# Refining an antibody against eIF3m

The target is subunit M of eukaryotic translation initiation factor 3 (eIF3m) from Schizosaccharomyces pombe.

Target sequence used: DDEQSFAFLLEAVKMDNSTADEAVRELVQRAVNSPKYFFFDDIVTLPPVQQLEQSTLQLLGILSGGMTDDYVSWVAENHAHCQHQKFDEDAIARKMKLLTIASLATQAPNNTLSYGDVAKSLKIDENEVELWIIDVIRAGLVEGRMSQLTKTLSIHRSSY

The binder is an antibody Fv, with residues numbered sequentially along each chain.

Starting design: VH: EVTLKESGPALVKPTQTLTLTCTFSGFSLSDRGVAVGWIRQPPGKALEWLANIHMNDDKFYNPSLKNRLTISKDTSKNQVVLTMTNMDPVDTATYYCARLDKGYMDVWGQGTMVTVSS VL: DIQMTQSPSSLSASVGDRVTITCLASEDIYSDLAWYQQKPGKAPKLLIYAASSLQSGVPSRFSGSGSGTDYTLTISSLQPEDFATYYCQQSHAIPRTFGGGTKVEIK

Here is the predicted structure of the unmutated complex.
């Protein structure tokens, strides 16, 4: 079970600052590729993770506080790095879109996020926005109600 | 309209440090997803990539020149600065700055010719 | 470093001709490839990115194709303004590297 083995690996690295480089790299690889893992502050602050090369640390920083465009800029410099580290560029791109919506939701004035703002930030067609919002809600990052009439998301809670 | 313009000395003596400034308009390095890079082209020769700087201050250098290059930005002035130490006649080239979008150099400056000679 | 080998180094062609330029990478670059046009005394101009995507404002007679290590730029019907030097460039690995160029001259 991938979720149980990931949780054990994360706890092992948290408990032992001298964890072997291979195990630390496996933790990072699984976290960035996972469609279910979103809270990278827990990983980026770990002392063994802080010893990894700059390119990996840059990605983790983007995952913990950046937007889709930051990732697009980073991956453009790091295709070979992703290949070597077995980072799934497309899985991470999808994750970044979800995290971007969650960040926009947290910052939305009057707890209302327009579909237009989402489409602009993700650089997608506005008719795709509701599918992404459904995904961000299913991921547990945002609670809210969509309105096709007003083309907005009314935010009840954002966990991000 | 996006434009970039290189400025700096046309003539540099061997061992001196070259400082080039890229001044741009029509975009900002505070815009997420934007980067600016430097490329040079010796007379009659192929292009050589030097360095990129991104909005979040991430920097990438050609490893063959890493010890000689420093790239920095001043977002408020829409400027990117490249410094190259210990210049040699083989560094004689036209130096370009360019905007990167999705990792590709989509808009280039006109270039500035730098000659390294006694 | 990934070496980019362009061929031919130069070619002569007439207006209306179909022109093909090739670029060989020393290892797989996963379509992370651009094509640039450079006229004498001018900066390069981006034509094609991601191996096959046409840059905005570039005429449709330009096209890119290929995968793996082998890539091609095609000009379907050469125009007078297309006489220039063409460069490929890989963006897969640092350092970004350029091919040696292909000079397209009027016959």
């Amino acid at each position: 079970d991938d979720e149980q083995s990931f949780a054990f690996l994360l706890e092992a690295v948290k408990m032992d600052n001298s964890t072997a480089d291979e195990a630390v790299r496996e933790l990072v690889q699984r976290a960035v590729n996972s469609p279910k893992y979103f809270f990278f502050d827990d990983i980026v602050t770990l002392p063994p993770v802080q010893q990894l090369e700059q390119s990996t640390l840059q990605l983790l920083g983007i995952l913990s506080g950046g937007m889709t465009d930051d990732y697009v800029s980073w991956v453009a410099e790091n295709h070979a790095h992703c290949q070597h580290q077995k980072f799934d560029e497309d899985a991470i791109a999808r994750k970044m879109k979800l995290l971007t919506i969650a960040s926009l939701a947290t910052q939305a004035p009057n707890n209302t996020l327009s579909y237009g703002d989402v489409a602009k930030s993700l650089k997608i067609d506005e008719n795709e926005v509701e599918l992404w919002i459904i995904d961000v809600i299913r991921a547990g990052l945002v609670e809210g109600r969509m309105s096709q009439l007003t083309k907005t998301l009314s935010i009840h809670r954002s966990s991000y | 309209e996006v434009t970039l313009k290189e400025s700096g000395p046309a003539l540099v003596k061997p061992t001196q440090t070259l400082t080039l400034t890229c001044t741009f308009s029509g975009f900002s390095l505070s815009d997420r997803g934007v980067a600016v890079g430097w490329i040079r082209q010796p007379p009659g020769k192929a292009l050589e990539w030097l360095a990129n700087i991104h909005m979040n201050d991430d920097k990438f250098y050609n490893p063959s020149l890493k010890n000689r290059l420093t790239i920095s930005k001043d977002t408020s002035k829409n400027q990117v600065v490249l410094t190259m130490t210990n210049m040699d006649p083989v560094d004689t080239a036209t130096y370009y700055c360019a905007r990167l979008d999705k990792g590709y150099m989509d808009v280039w400056g006109q270039g500035t010719m730098v000659t390294v000679s006694s | 470093d990934i070496q980019m080998t362009q061929s031919p180094s130069s070619l002569s062609a007439s207006v209306g001709d179909r022109v093909t330029i090739t670029c060989l990478a020393s290892e797989d670059i996963y379509s992370d490839l651009a094509w640039y046009q450079q006229k004498p005394g001018k900066a390069p101009k981006l034509l094609i990115y991601a191996a096959s995507s046409l840059q905005s404002g570039v005429p449709s007679r330009f096209s890119g194709s290929g995968s793996g290590t082998d890539y091609t730029l095609t000009i379907s019907s050469l125009q007078p303004e297309d006489f220039a030097t063409y460069y490929c460039q890989q963006s897969h690995a640092i350092p970004r590297t350029f091919g040696g160029g292909t000079k397209v001259e009027i016959k």

The site is a largely helical surface, mostly between target Met67 and Glu89. All structures and outcomes here are computed, and none has been checked in the laboratory. Each variant is compared with the working design, the best one so far.

## 1. Light-chain position 91

The starting design has no reliably predicted binding mode, so its contacts are unknown. Light-chain serine 91 is mutated to tryptophan.

This is probably a predicted loss, and serine stays. The model still cannot place the antibody, leaving no contacts to interpret.

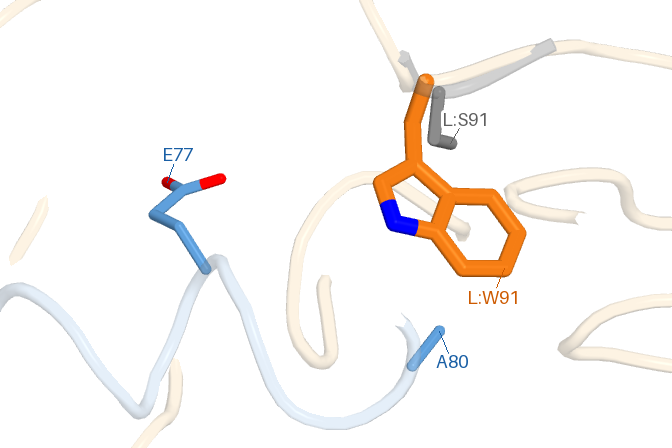
Light-chain serine 91 (gray) to tryptophan (orange), with target Glu77 and Ala80 (blue) and the old binder overlaid on the new pose. Here and below, any dashes link polar atoms that lie close in one sampled model; the text counts only contacts that most of the models share.

## 2. Heavy-chain position 60

Again from the starting design, heavy-chain phenylalanine 60 is mutated to tyrosine.

The predicted gain is large, and this becomes the working design. The antibody now docks confidently, with heavy-chain Tyr60 against target Glu77. The only addition is a hydroxyl, which may suit this polar surface better than a bare ring edge, although no hydrogen bond from it is seen.

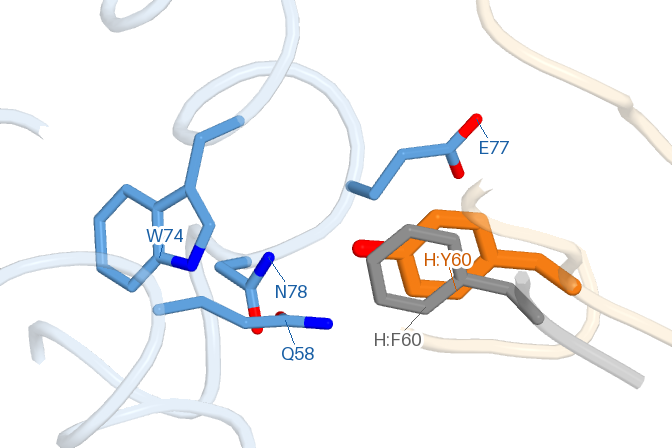
Heavy-chain phenylalanine 60 to tyrosine, with target Gln58, Trp74, Glu77 and Asn78.

## 3. Heavy-chain 55 and light-chain 32

This variant changes heavy-chain methionine 55 to lysine and light-chain aspartate 32 to tyrosine. The methionine grazes target Asp70, and the aspartate rests against target His79.

The pair is predicted to be neutral and is not kept. The lysine forms a salt bridge with target Asp69, and the tyrosine hydrogen-bonds to target His79 and Glu89. Among other shifts, heavy-chain Arg32 loses its salt bridge to target Asp70, so gains and losses may cancel.

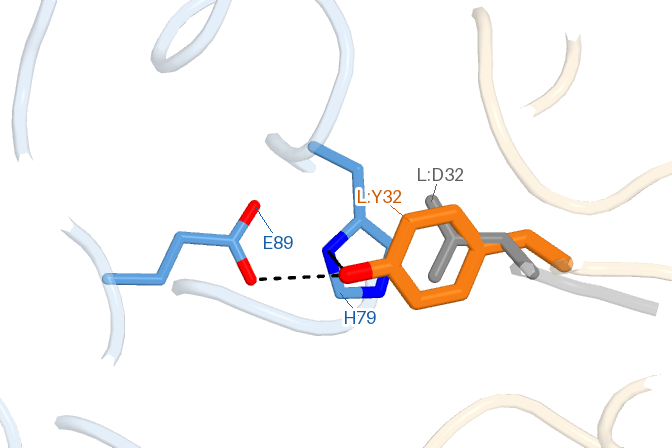
Light-chain aspartate 32 to tyrosine, with target His79 and Glu89.

## 4. Heavy-chain 52 and 58, light-chain 32

Three mutations come together: heavy-chain asparagine 52 to methionine, heavy-chain aspartate 58 to tyrosine and light-chain aspartate 32 to glutamine. The old heavy-chain residues hydrogen-bond to target Glu77 and Gln58, respectively, and the light-chain aspartate touches target His79.

By the model, the variant is far less likely to bind, and it is dropped. No dependable pose remains. Removing two short hydrogen-bonding partners may be responsible, but the effects cannot be separated.

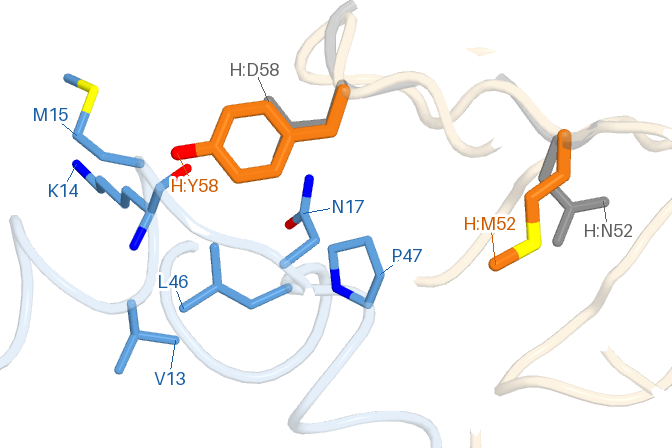
Heavy-chain aspartate 58 to tyrosine and asparagine 52 to methionine, with target Val13, Lys14, Met15 and Leu46 and the old binder overlaid on the new pose.

## 5. Heavy-chain 52 and 55, light-chain 32

The mutations are heavy-chain asparagine 52 to phenylalanine, heavy-chain methionine 55 to tyrosine and light-chain aspartate 32 to histidine. The old residues contact target Glu77, Asp70 (faintly) and His79, respectively.

A large predicted loss leaves the working design unchanged. Docking again becomes uncertain. Both this variant and the previous one replace heavy-chain Asn52 with a larger nonpolar residue, suggesting, without proof, that its hydrogen bond matters.

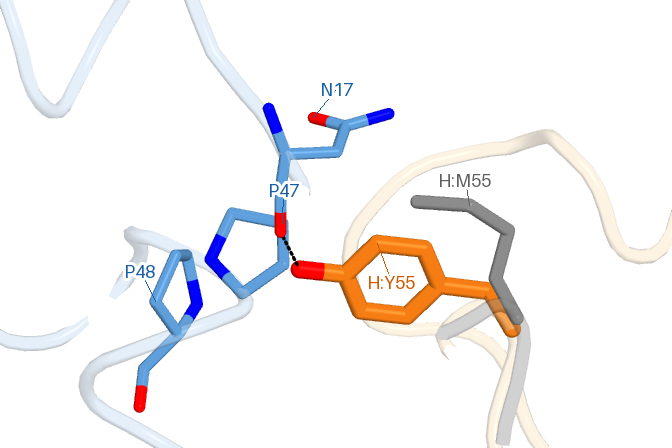
Heavy-chain methionine 55 to tyrosine, with target Asn17, Pro47 and Pro48 and the old binder overlaid on the new pose.

## 6. Light-chain position 96

Light-chain arginine 96 is mutated to serine. The arginine forms a salt bridge with target Glu77 and a hydrogen bond to the backbone of target Ala76.

This is predicted to be strongly deleterious, so arginine stays. The model no longer settles on a binding mode. Serine is short and uncharged, and losing the charge pair is the likely cause.

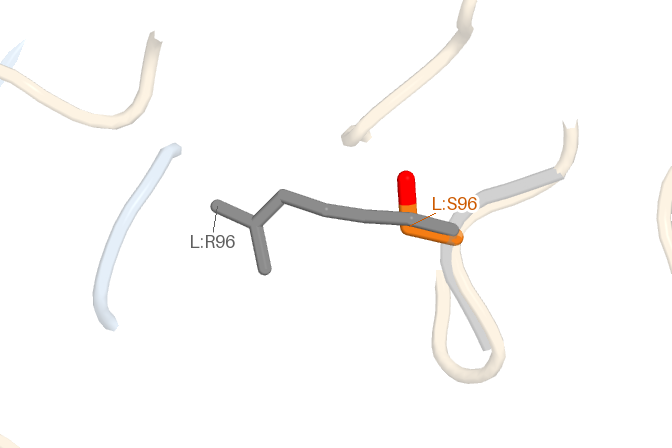
Light-chain arginine 96 to serine, with the old binder overlaid on the new pose and no target residues drawn.

## 7. Heavy-chain 55 and 102, light-chain 32

This variant combines heavy-chain methionine 55 to tryptophan, heavy-chain lysine 102 to leucine and light-chain aspartate 32 to tyrosine. Beforehand, the methionine brushes target Asp70, while the lysine and aspartate lie against target Val72 and His79, respectively.

The result is a predicted gain, and all three are carried forward. The tryptophan covers target Asp69 and Asp70 and hydrogen-bonds to Ser73. The tyrosine again bonds to target His79 and Glu89, while the leucine makes little contact. Heavy-chain Arg32 adds a salt bridge to target Asp69 but leaves target Met67. Since the tyrosine also appears in neutral variant 3, tryptophan is a plausible contributor, though it is not isolated here.

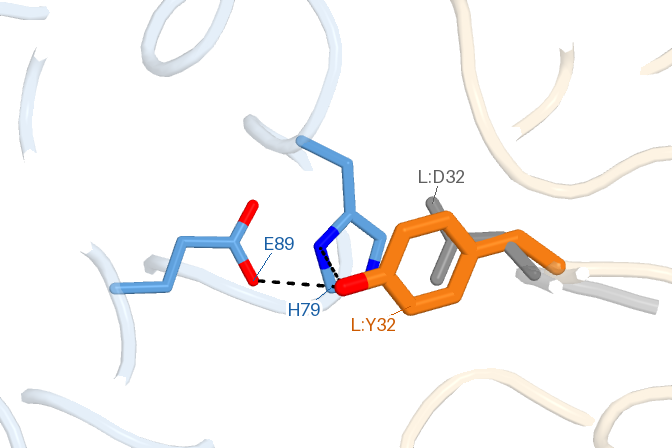
Light-chain aspartate 32 to tyrosine, alongside target His79 and Glu89.

## 8. Light-chain position 30

Light-chain tyrosine 30, which leans on target Gln83, is mutated to histidine.

Predicted binding is essentially unchanged, and tyrosine stays. Histidine meets the same glutamine, so either ring seems adequate.

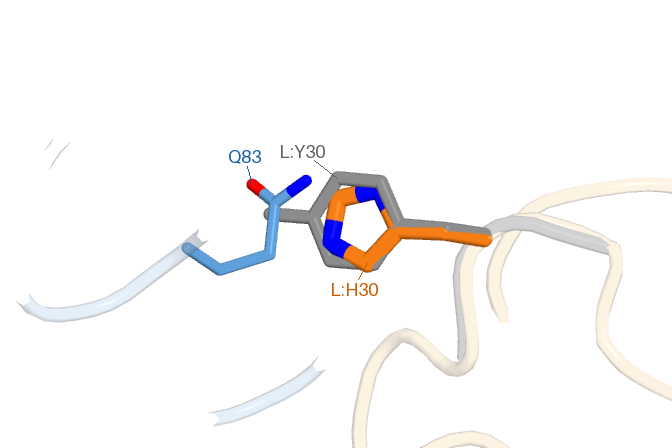
Light-chain tyrosine 30 to histidine, with target Gln83.

## 9. Light-chain positions 91 and 92

The light-chain mutations are serine 91 to threonine and histidine 92 to isoleucine. The serine skims target Ala76 and His79. The histidine sits against target His79, Ala80 and Gln83, with a backbone-to-backbone hydrogen bond to Ala80.

There is a slight predicted loss, and neither is kept. Threonine makes the same marginal contacts. Isoleucine preserves the backbone bond but no longer reaches target Gln83, which may explain the small cost.

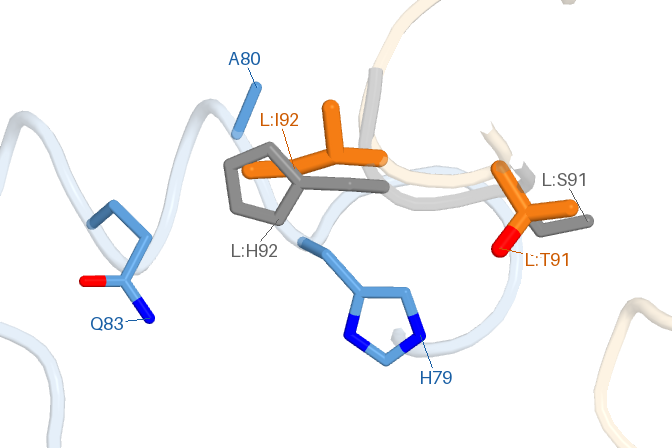
Light-chain histidine 92 to isoleucine and serine 91 to threonine, with target His79, Ala80 and Gln83.

## 10. Heavy-chain 32 and light-chain 92

Heavy-chain arginine 32 to tyrosine is paired with light-chain histidine 92 to asparagine. The arginine forms salt bridges with target Asp69 and Asp70, and its backbone bonds to target Lys123. The histidine contacts target His79, Ala80 and Gln83.

This variant is less likely to bind, by the model, and is set aside. The tyrosine only rests on target Asp69, and heavy-chain Trp55 loses contacts too. The asparagine keeps the backbone bond but trades packing for a hydrogen bond to target Gln83. Lost charge pairing and lost packing could both contribute.

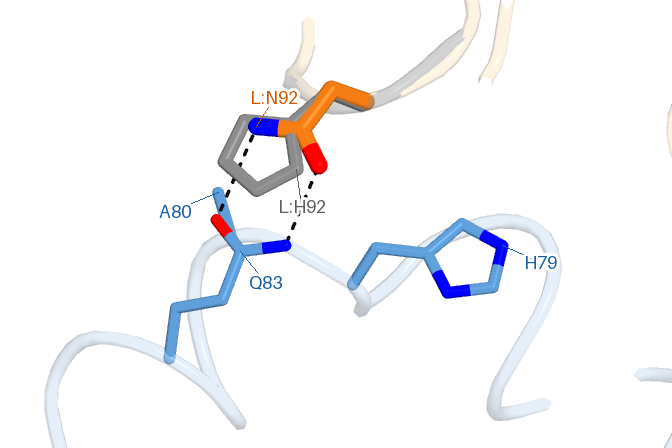
Light-chain histidine 92 to asparagine, with target His79, Ala80 and Gln83.

## 11. Heavy-chain position 55

Heavy-chain tryptophan 55 is mutated to leucine. Its ring lies across target Asp69 and Asp70 and hydrogen-bonds to Ser73.

The predicted loss is large, and tryptophan stays. The pose becomes unreliable, perhaps because leucine lacks both the broad ring and its hydrogen-bond donor. Earlier designs dock with methionine here, however, so contacts do not fully explain the severity.

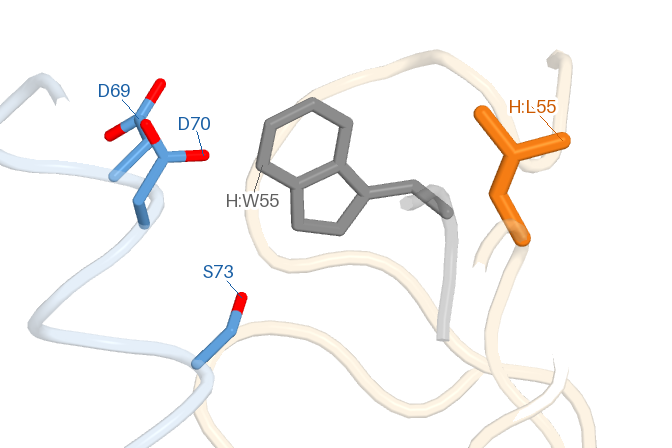
Heavy-chain tryptophan 55 to leucine, with target Asp69, Asp70 and Ser73.

## 12. Heavy-chain 54 and light-chain 92

This variant changes heavy-chain histidine 54 to tyrosine and light-chain histidine 92 to tyrosine. The first touches target Ser73 and Glu77, hydrogen-bonding to the latter. The second spans target His79, Ala80 and Gln83.

Together they are predicted to be beneficial, and both enter the working design. The tyrosines keep the same partners, so no new contact explains the gain. Larger rings may fill the space better, but neither can be credited alone.

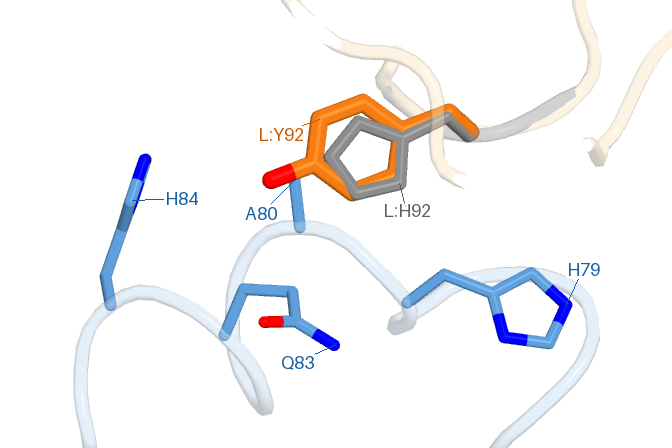
Light-chain histidine 92 to tyrosine, with target His79, Ala80, Gln83 and His84.

## 13. Light-chain position 30

In the updated design, light-chain tyrosine 30, still against target Gln83, is mutated to histidine.

The mutation is again predicted to be neutral and is not adopted. The contact persists, supporting the idea that either ring serves.

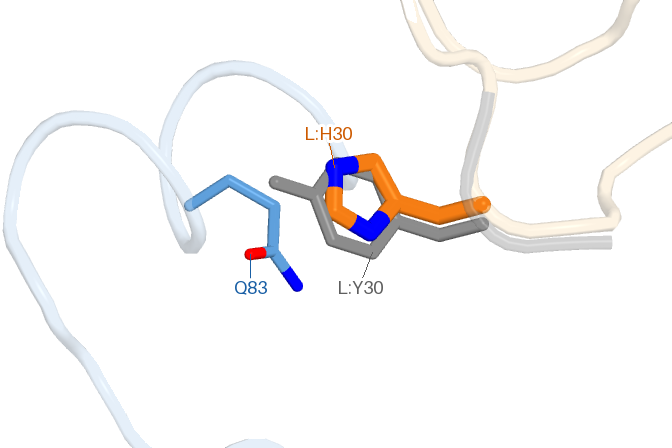
Light-chain tyrosine 30 to histidine, beside target Gln83.

## 14. Heavy-chain position 55

Heavy-chain tryptophan 55, which contacts target Asp69, Asp70 and Ser73, is mutated to arginine.

A predicted loss follows, so tryptophan is retained. The new arginine only grazes target Asp69, and heavy-chain Arg32 loses its salt bridge to target Asp70, as in variant 3. A second positive charge may disturb that existing pair without replacing the ring's packing.

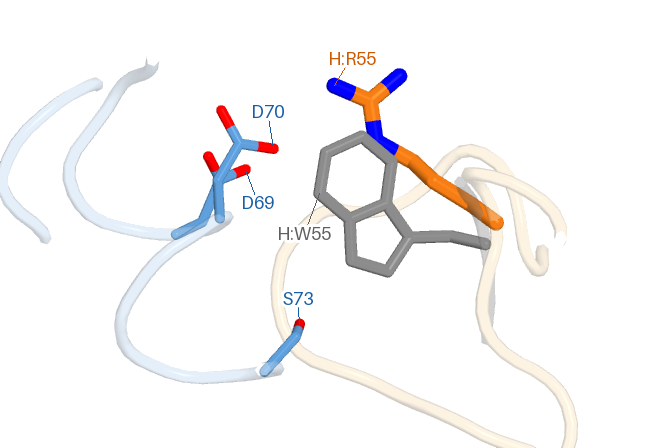
Heavy-chain tryptophan 55 to arginine, with target Asp69, Asp70 and Ser73.

## What the predictions favor

The best design is variant 12, far more likely than the start to bind, by the model. It carries heavy-chain Tyr54, Trp55, Tyr60 and Leu102, and light-chain Tyr32 and Tyr92.

Final design: VH: EVTLKESGPALVKPTQTLTLTCTFSGFSLSDRGVAVGWIRQPPGKALEWLANIYWNDDKYYNPSLKNRLTISKDTSKNQVVLTMTNMDPVDTATYYCARLDLGYMDVWGQGTMVTVSS VL: DIQMTQSPSSLSASVGDRVTITCLASEDIYSYLAWYQQKPGKAPKLLIYAASSLQSGVPSRFSGSGSGTDYTLTISSLQPEDFATYYCQQSYAIPRTFGGGTKVEIK

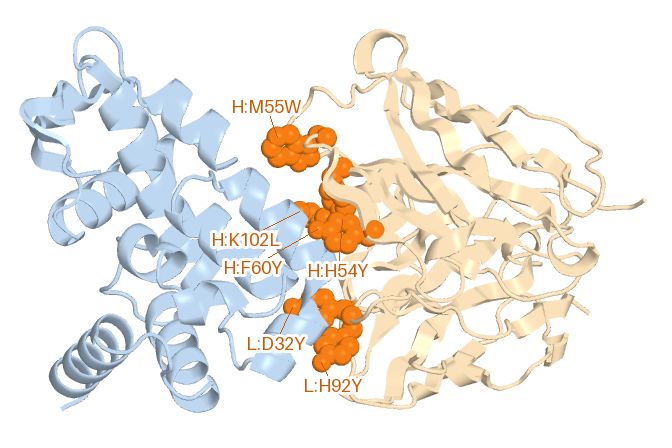
The final complex, with the target pale blue, the binder pale orange and side chains that differ from the start as orange spheres.

The predictions favor an arginine at each of two acidic spots, supported by aromatic residues with polar groups. Target Glu77 pairs with light-chain Arg96 and is surrounded by heavy-chain Asn52, Tyr54 and Tyr60. Target Asp69 and Asp70 meet heavy-chain Arg32 and Trp55. Around target His79 and Gln83, the model favors light-chain tyrosines at 32 and 92, and accepts tyrosine or histidine at 30.

Single mutations support heavy-chain Tyr60 and Trp55 and light-chain Arg96; the other preferences rest on combined changes. The predictions argue against removing either arginine, placing a bulky nonpolar residue at heavy-chain 52, or exchanging heavy-chain Trp55 for leucine or a positive charge, however acidic the neighboring surface looks.